Q: The target is the ribosomal-processing cysteine protease Prp from Ezakiella, possibly a single domain of it: MIVVTLFKNEKGFYGFRSQGHAGYDDYGKDIVCAAVSVLTHTVYRSAIVNCQLKKGDYTEKMIEDDDESLMEFISKVQSDDLDLIMRTLLEGVKSLVESYGQFVRLEMEE

The starting binder is an antibody Fv: VH: EVQLVESGGGLVQPGGSLRLSCEASEIPFFLYYMNWVRQAPGKGLEWVSIITMRGYTNYADSVKGRFTISRDNSKNTMYLQMNSLRAEDTAVYYCARRRRGRPFDFWGQGTLVTVSS VL: QSVLTQPPSVSAAPGQKVTISCSGSSSNVDLRRLSWYQQLPGTAPKLLIYDSSKRASGIPDRFSGSKSGTSATLGITGLQTGDEADYYCGTYDSSLKAWVFGGGTKLTVL

The predicted pose of the binder on its target:
């Protein structure tokens, strides 16, 4: 199970966490893992580049091995551009949940 | 037909550098964890390094700090930059692919690296 | 030395049966995901068995795998001279966060 969590407050969305793997041995589950990986990496890069974030403006964790999969990005700086980028991730994950809900779950955290 | 083709091997002096390449064809390259596995003459297989889909890297302790793995998904190519080479790095270097929790289902033919004075 | 221990050599006559063992030296080695590889002289390794007991595509049913306790076993029946090769077990080690191979077993068919 992959769990994607969006972080939000009254100013909007400001980060995300992706944890887990869709499955171990099934070919179709690899597609879900790949889709989440591309979405989260794209949004991570877009947030840094397009919101012009500097090293002190955000925190990150990234683990990817056979036992663990974790990607976490939290911005200390909020903007309408960052909110829009995070909402892009939200819509992408919603689409995956609609088709692959047994392998991926969407959560919100305030 | 899946193909993994290694190149860049050769003879080099101790302390020298080489850059290995592995070009993949007929695969969705970005889905795979790409690996280097080496085999010294007359010895067994030794895992060397991995680069994952998201670019997370790991190395065997014997090469950590000296070797750097990288990938260019636009060229379906993985690289191994080998610096500060030692005699014990002499081996055939294989490119091998796997997915998370899965075995090495395809291997290249290997490229020979010889580190000798 | 190696986290996975194999006998250095085994031998049997054509038509006979042989087994090759692979013993884990710690509980961090997941034998459920253990795989076996055949290396013919002068060639690259080839996947034979994955998930300890499942044959890779195109592998004849005279190759089999099993596990018990801390040990895995490759079985080869109906030995042919073309089976003369080195055989390696391998799996992910959670403690090392890295792949490990056994030392290899040379099979001689005489």
């Amino acid at each position: 199970m992959i769990v994607v969590t969006l972080f939000k407050n009254e100013k909007g969305f400001y980060g995300f966490r992706s944890q887990g793997h869709a499955g171990y041995d099934d070919y179709g589950k690899d597609i879900v893992c790949a889709a989440v990986s591309v979405l989260t990496h794209t949004v991570y890069r877009s947030a840094i580049v397009n919101c012009q974030l500097k090293k002190g403006d955000y925190t990150e964790k990234m683990i990817e091995d056979d036992d663990e999969s974790l990607m976490e990005f939290i911005s200390k700086v909020q903007s309408d551009d960052l909110d829009l980028i995070m909402r892009t991730l939200l819509e992408g994950v919603k689409s995956l949940v609609e088709s692959y809900g047994q392998f991926v779950r969407l959560e919100m955290e305030e | 037909e899946v193909q993994l083709v290694e190149s860049g091997g050769g003879l080099v002096q101790p302390g020298g550098s080489l850059r290995l390449s592995c070009e993949a064809s007929e695969i969705p390259f970005f889905l795979y964890y790409m690996n280097w596995v080496r085999q010294a003459p007359g010895k067994g297989l030794e895992w060397v390094s991995i680069i994952t889909m998201r670019g997370y890297t790991n190395y065997a302790d014997s090469v950590k700090g000296r070797f750097t793995i990288s990938r260019d998904n636009s060229k379906n190519t993985m690289y191994l930059q080998m610096n500060s080479l030692r005699a014990e790095d002499t081996a055939v270097y294989y490119c091998a692919r796997r997915r998370r929790g899965r075995p090495f289902d395809f291997w290249g033919q290997g490229t020979l690296v010889t580190v000798s004075s | 030395q190696s986290v996975l221990t194999q006998p250095p050599s085994v031998s049997a006559a054509p038509g006979q049966k042989v087994t090759i063992s692979c013993s884990g030296s710690s509980s961090n080695v997941d034998l459920r995901r253990l795989s076996w590889y055949q290396q013919l002289p002068g060639t690259a390794p080839k996947l034979l068995i994955y998930d300890s007991s499942k044959r890779a595509s195109g592998i004849p049913d005279r190759f089999s795998g099993s596990k018990s306790g801390t040990s895995a076993t490759l079985g080869i029946t109906g030995l042919q001279t073309g089976d003369e090769a080195d055989y390696y077990c391998g799996t992910y080690d959670s403690s090392l966060k890295a792949w490990v191979f056994g030392g290899g077993t040379k099979l001689t068919v005489l």

Where do they meet?

A: Around an acidic stretch of the target, running from Glu64 on a strand through loop residues Asp66 and Asp67 to Glu68. Nearby lie His21 and a helix bearing Ser37, Val38, Thr40 and His41. Numbering is sequential along each chain; antibody residues are marked VH or VL, and unmarked ones are the target's. All structures and binding effects here, however plausible, are computed rather than measured.

Q: In CDR-H3, VH Arg99 pairs with Asp30, while VH Arg100 hydrogen-bonds to His21 and the Asp66 backbone. Would VH Arg99Ile + VH Arg100Lys hurt the grip?

A: Yes, predicted binding weakens. The variant has no reliable placement, so its contacts offer no explanation.

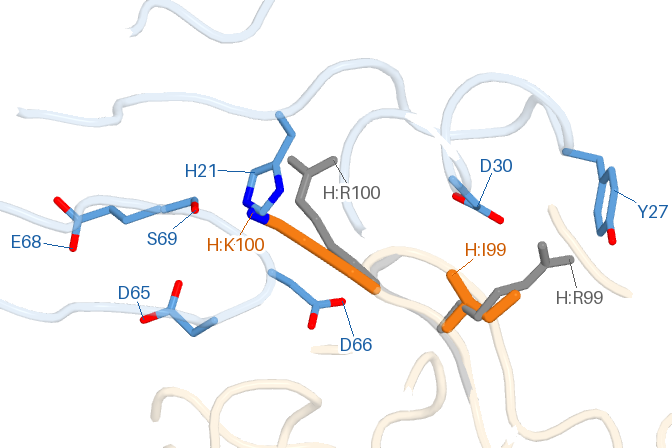
VH Arg99Ile + VH Arg100Lys, overlaid on the earlier pose near His21, Asp30 and Asp66, with old side chains gray, new ones orange and target residues blue. Only one of the repeated predictions is pictured each time, with dashes for its possible hydrogen bonds; the text goes by what most predictions agree on, which may be fewer bonds.

Q: In CDR-H1, VH Pro28 makes no lasting contact and VH Tyr33 rests against Glu64. Does VH Pro28Phe + VH Tyr33Trp strengthen binding?

A: Yes, by prediction, and this becomes the best design so far. VH Phe28 stays clear, while VH Trp33 covers Glu64 and Asp65. VH Arg100 and VL Tyr92 gain hydrogen bonds to Asp65, though the former loses its bond to His21. The broader ring may help, but neither change is tested alone.

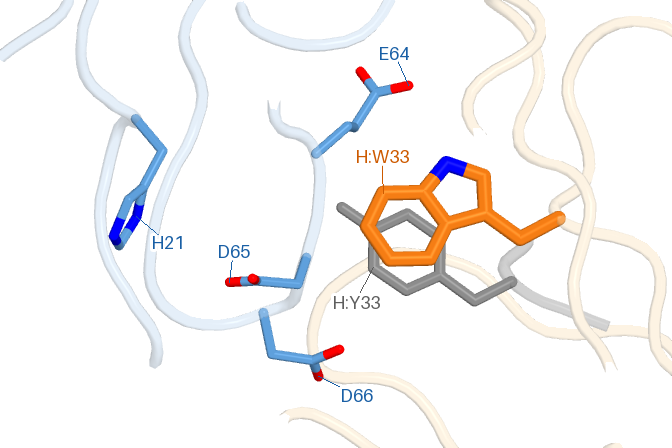
VH Tyr33Trp beside Glu64 and Asp65.

Q: VH Met53 in CDR-H2 lies against Ser37 and Val38, and VL Asp30 in CDR-L1 grazes Tyr24. What is the verdict on VH Met53Asn + VL Asp30Leu?

A: Unfavourable; computed binding falls. VH Asn53 only brushes Ser37 and Glu64, and VL Leu30 finds no partner. A short polar side chain probably covers the helix less well than methionine.

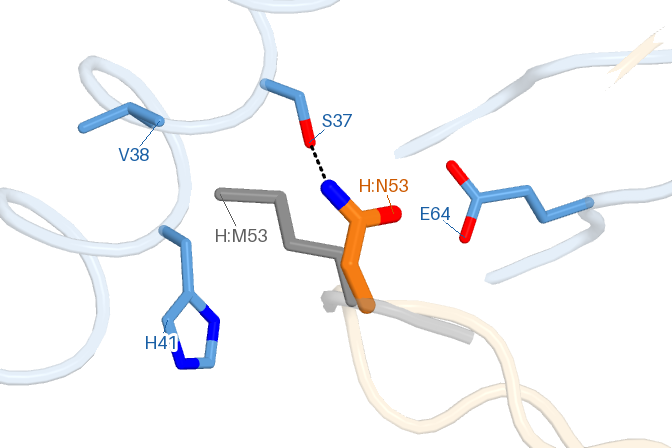
VH Met53Asn near Ser37 and Val38.

Q: VH Trp33 covers Glu64 and Asp65, while VL Arg32 holds nothing steadily. How does VH Trp33Lys + VL Arg32Tyr compare with the best design so far?

A: It is predicted to bind far worse. The antibody sits differently, with VH Lys33 pairing with Asp66 and VL Tyr32 meeting Asp67 and Glu68. These contacts apparently cannot compensate for the lost arrangement.

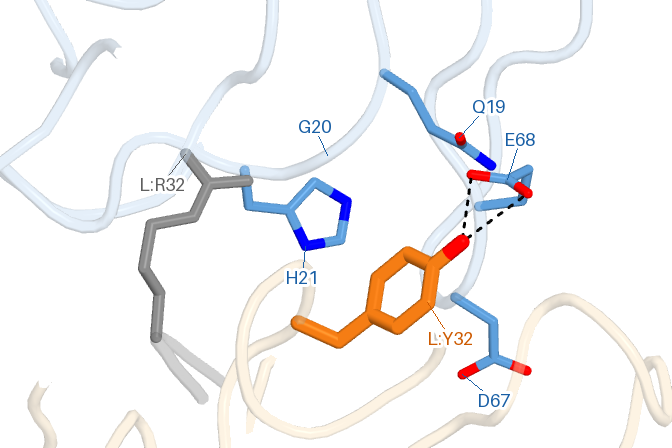
VL Arg32Tyr near Asp67 and Glu68, with the earlier binder overlaid on the variant's pose.

Q: VH Phe30 in CDR-H1 skims Val38. VL Tyr92 in CDR-L3 lines Asp65 through Asp67, hydrogen-bonding to Asp65. Would VH Phe30Tyr + VL Tyr92Trp hurt?

A: No, predicted binding improves, and both changes carry forward. VH Tyr30 settles against Val38, and its added hydroxyl can reach His41 for a hydrogen bond. VL Trp92 covers the same aspartates, now bonding to Asp67. Either ring could be responsible, since each combines surface contact with a polar group.

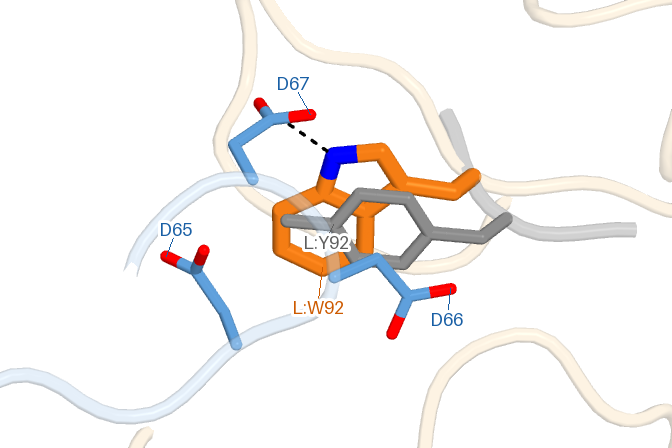
VL Tyr92Trp alongside Asp65, Asp66 and Asp67.

Q: VH Arg98 in CDR-H3 forms a salt bridge with Asp66; VL Asp51 in CDR-L2 has no regular partner. Does VH Arg98Asn + VL Asp51Leu tighten binding?

A: No, predicted binding is much weaker, with no dependable pose. Losing the charge opposite Asp66 is a plausible cause.

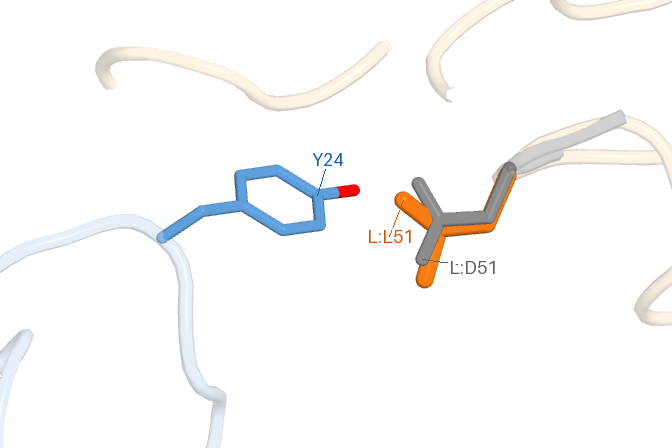
VL Asp51Leu, overlaid on the earlier pose, with Tyr24.

Q: In CDR-H2, VH Thr52 hydrogen-bonds to Glu64, and VH Tyr56 lies along Met62, Ile63 and Glu64. How do you rate VH Thr52His + VH Tyr56Lys?

A: Unfavourably; modelled binding drops. VH His52 bonds to the Glu64 backbone instead, VH Lys56 hardly reaches the strand, and VH Arg54 loses its salt bridge to Glu64. The fit around this glutamate seems to matter more than extra positive charge.

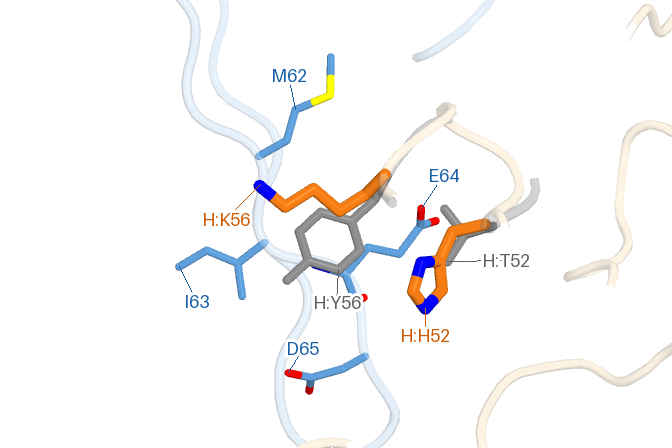
VH Thr52His + VH Tyr56Lys beside Met62, Ile63 and Glu64.

Q: VH Arg54 reaches between helix and strands, pairing with Glu64 and hydrogen-bonding to Thr40 and Ser69. VH Gly101 brushes Asp66. Where does VH Arg54Leu + VH Gly101Ile stand?

A: Below the best design so far in predicted binding. VH Ile101 meets Tyr24 and bonds to Asp66 through its backbone. VH Leu54 still touches Ser37 and Met71 but cannot supply arginine's polar side-chain bonds, a likely cost.

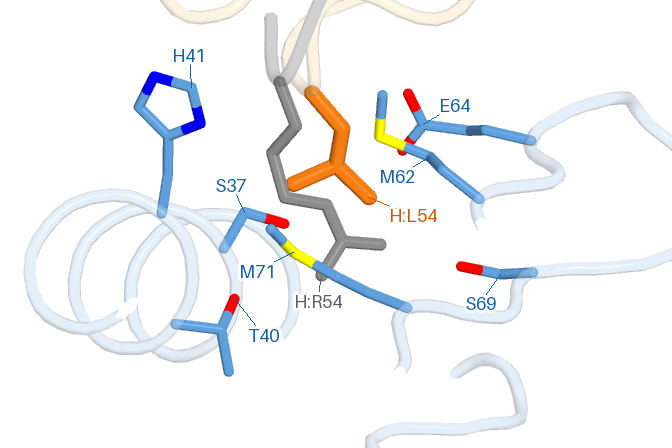
VH Arg54Leu among Thr40, Glu64, Ser69 and Met71.

Q: VH Tyr30 holds Val38 and His41. VH Arg100 leans on His21 and bonds to the backbone of Asp65 and Glu68. Would VH Tyr30Lys + VH Arg100Asn loosen the grip?

A: Yes, greatly, according to the prediction. VH Lys30 leaves the helix, and VH Asn100, probably too short, only skims His21 and the acidic stretch.

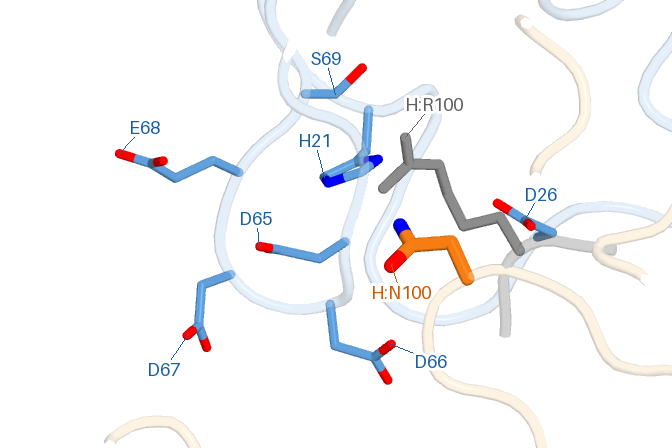
VH Arg100Asn near His21, Asp65 and Glu68.

Q: With that same tyrosine on the helix and arginine by His21, does VH Tyr30Arg + VH Arg100Leu strengthen binding?

A: No, it is expected to weaken. VH Arg30 scarcely reaches His41. VH Leu100 fits against His21, Tyr24 and Asp66, but its side chain cannot donate hydrogen bonds, so filling space may be insufficient.

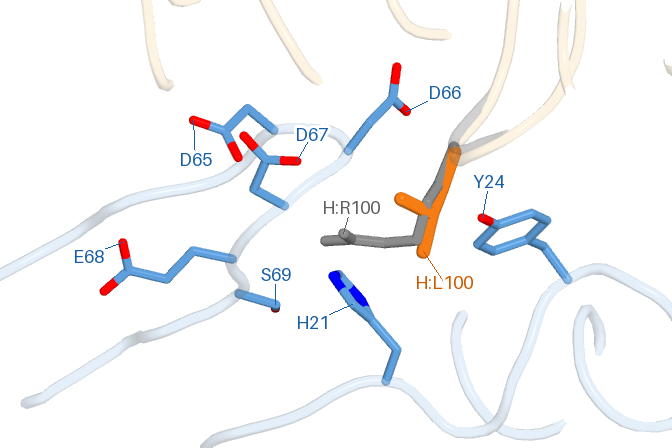
VH Arg100Leu near His21, Tyr24 and Asp66.

Q: VH Tyr56 spans Met62 through Glu64, and VL Ser94 in CDR-L3 hydrogen-bonds to Asp67. What is your verdict on VH Tyr56Ile + VL Ser94Glu?

A: Unfavourable; predicted binding declines. VH Ile56 reaches only Glu64, and VL Glu94 brings negative charge close to Asp67. Reduced coverage and repulsion could both contribute.

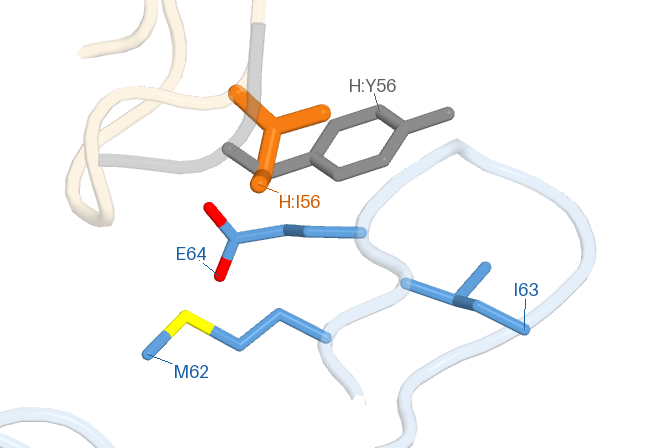
VH Tyr56Ile beside Met62, Ile63 and Glu64.

Q: Starting again from VH Tyr56 on the strand and the unengaged VL Asp51, how does VH Tyr56Phe + VL Asp51Leu compare?

A: It binds worse in the prediction. VH Phe56 keeps the same neighbours and VL Leu51 grazes Tyr24, which explains little. Elsewhere, the hydrogen bonds from VH Tyr30 to His41 and VH Arg54 to Ser69 disappear.

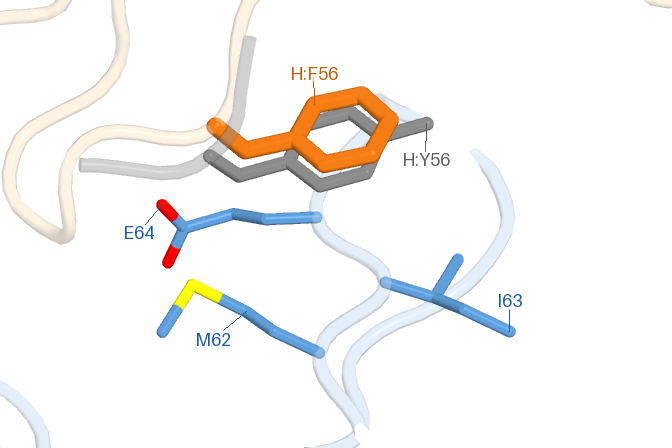
VH Tyr56Phe with Met62, Ile63 and Glu64.

Q: VH Met53 covers Ser37 and Val38, and VH Arg100 links His21 to the acidic stretch. Would VH Met53Glu + VH Arg100His hurt?

A: Yes, computed binding falls sharply. VH Glu53 hydrogen-bonds to Ser37 but sits near Glu64, where repulsion is likely. VH His100 touches His21 and bonds to the Asp66 backbone, yet lacks arginine's reach and dependable charge.

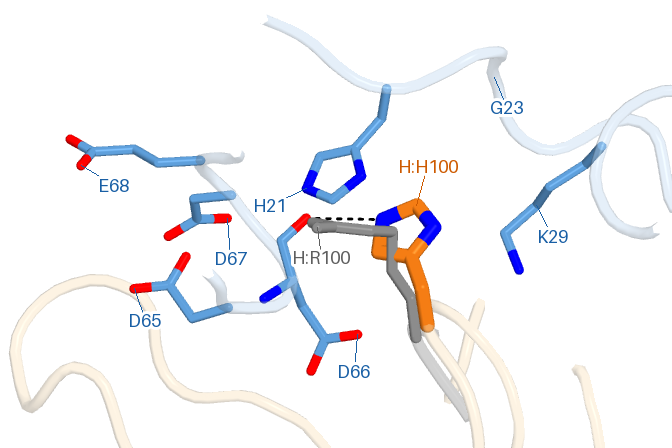
VH Arg100His near His21 and Asp66.

Q: VH Tyr56 rests on the strand and VH Arg100 against His21. Does VH Tyr56Arg + VH Arg100Lys improve binding?

A: No, predicted binding weakens. VH Arg56 bonds to the Met62 backbone but loses Ile63. VH Lys100 bonds to the backbone of Asp65 and Asp66 but leaves His21. Charge alone seems a poor substitute for flat groups that can lie against these surfaces.

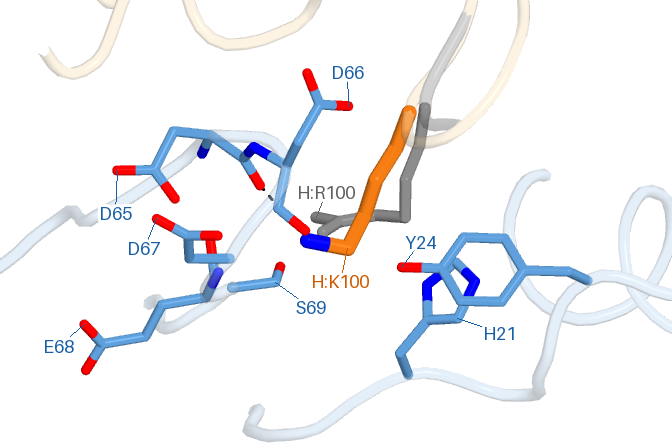
VH Arg100Lys near His21, Asp65 and Asp66.

Q: VH Arg102 in CDR-H3 forms a salt bridge with Asp30, while VL Ala98 in CDR-L3 makes no steady contact. How do you judge VH Arg102Leu + VL Ala98Arg?

A: Favourably; predicted binding rises, giving a new best design so far. VH Leu102 rests against Gly28, and VL Arg98 stays unengaged. VH Arg100 shifts its bonds to His21 and the Asp66 backbone, and VH Tyr30 nestles against His41. The loop may seat better, or the VL charge may act at a distance; the changes cannot be separated.

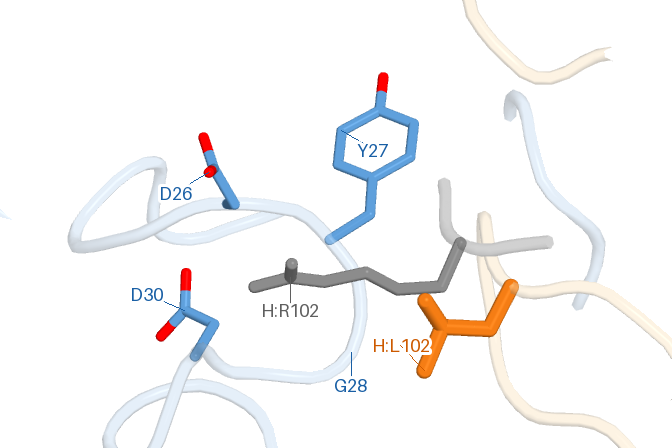
VH Arg102Leu near Gly28 and Asp30.

Q: VH Trp33 covers Glu64 and Asp65, and VH Arg98 pairs with Asp66. How does VH Trp33Arg + VH Arg98Tyr measure up?

A: Its modelled binding is far worse. VH Arg33 takes over the salt bridge and VH Tyr98 hydrogen-bonds to Asp66, but VH Tyr30 loses His41. Ring and charge apparently cannot trade places.

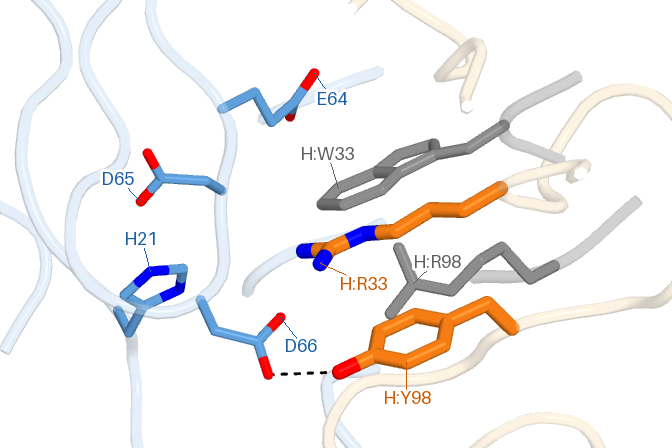
VH Trp33Arg + VH Arg98Tyr near Glu64, Asp65 and Asp66.

Q: VH Arg100 now bonds to His21, Tyr27 and the Asp66 backbone, and VL Ser94 to Asp67. Would VH Arg100Asn + VL Ser94Arg weaken the grip?

A: Yes, that is the prediction. VH Asn100 keeps only the bond to His21, presumably for lack of length. VL Arg94 merely brushes Asp67 despite their opposite charges.

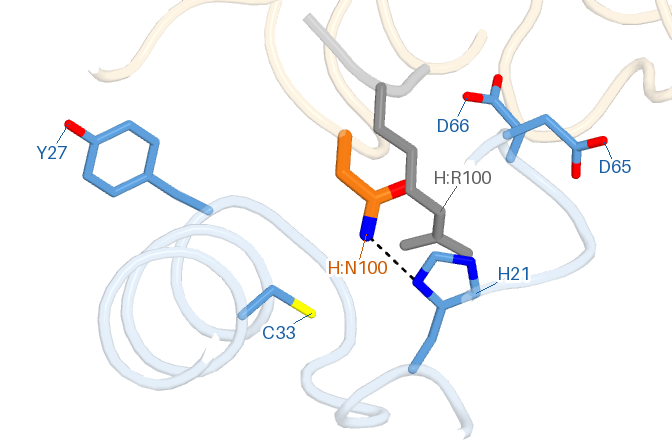
VH Arg100Asn near His21, Tyr27 and Asp66.

Q: VH Thr52 hydrogen-bonds to Glu64, as VL Ser94 does to Asp67. Does VH Thr52Ile + VL Ser94Gly strengthen binding?

A: No, predicted binding is much weaker, and no trustworthy pose emerges. Each change removes a hydroxyl facing a carboxylate, which may be the reason.

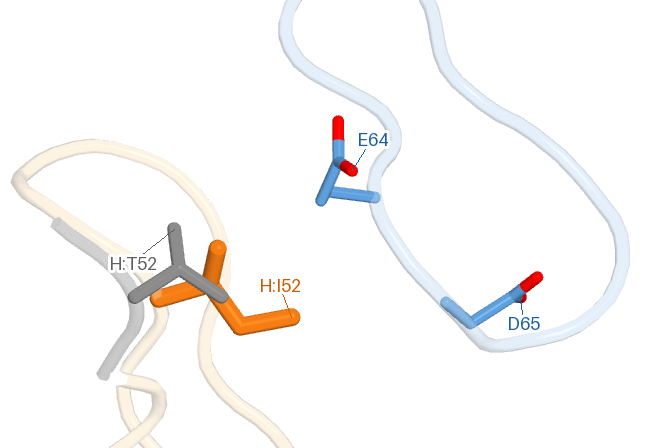
VH Thr52Ile near Glu64 and Asp65.

Q: Which design is best overall?

A: The one carrying VH Pro28Phe + VH Phe30Tyr + VH Tyr33Trp + VH Arg102Leu + VL Tyr92Trp + VL Ala98Arg. It is predicted to bind far better than the start, with moderate confidence in its interface.

Its sequences are: VH: EVQLVESGGGLVQPGGSLRLSCEASEIFFYLYWMNWVRQAPGKGLEWVSIITMRGYTNYADSVKGRFTISRDNSKNTMYLQMNSLRAEDTAVYYCARRRRGLPFDFWGQGTLVTVSS VL: QSVLTQPPSVSAAPGQKVTISCSGSSSNVDLRRLSWYQQLPGTAPKLLIYDSSKRASGIPDRFSGSKSGTSATLGITGLQTGDEADYYCGTWDSSLKRWVFGGGTKLTVL

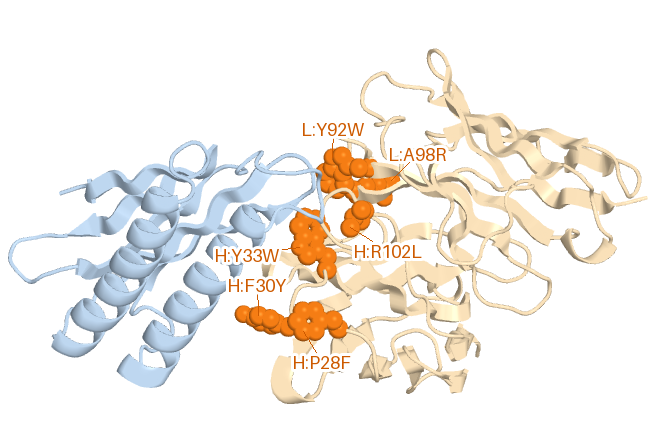
The whole final complex, with the target pale blue, the antibody pale orange and side chains that differ from the start as orange spheres.

Q: What does this target want from a binder?

A: Every step pairs changes, so individual preferences are inferences. Along the acidic stretch, the predictions favour well-placed positive charges: VH Arg54 at Glu64, VH Arg98 at Asp66, VH Arg100 between His21 and Asp66, and VL Lys97 beside Asp65, Asp67 and Glu68. They also favour broad rings at VH Trp33, VH Tyr56 and VL Trp92, and small hydroxyl side chains at VH Thr52 and VL Ser94. The helix suits the flexible, nonpolar VH Met53 and the hydrogen-bonding VH Tyr30, while Gly28 accommodates VH Leu102.

They argue against acidic residues near Glu64 or Asp67, removing those hydroxyls, replacing the central arginines even with lysine, and trading interface rings for positive charge simply because the site is acidic.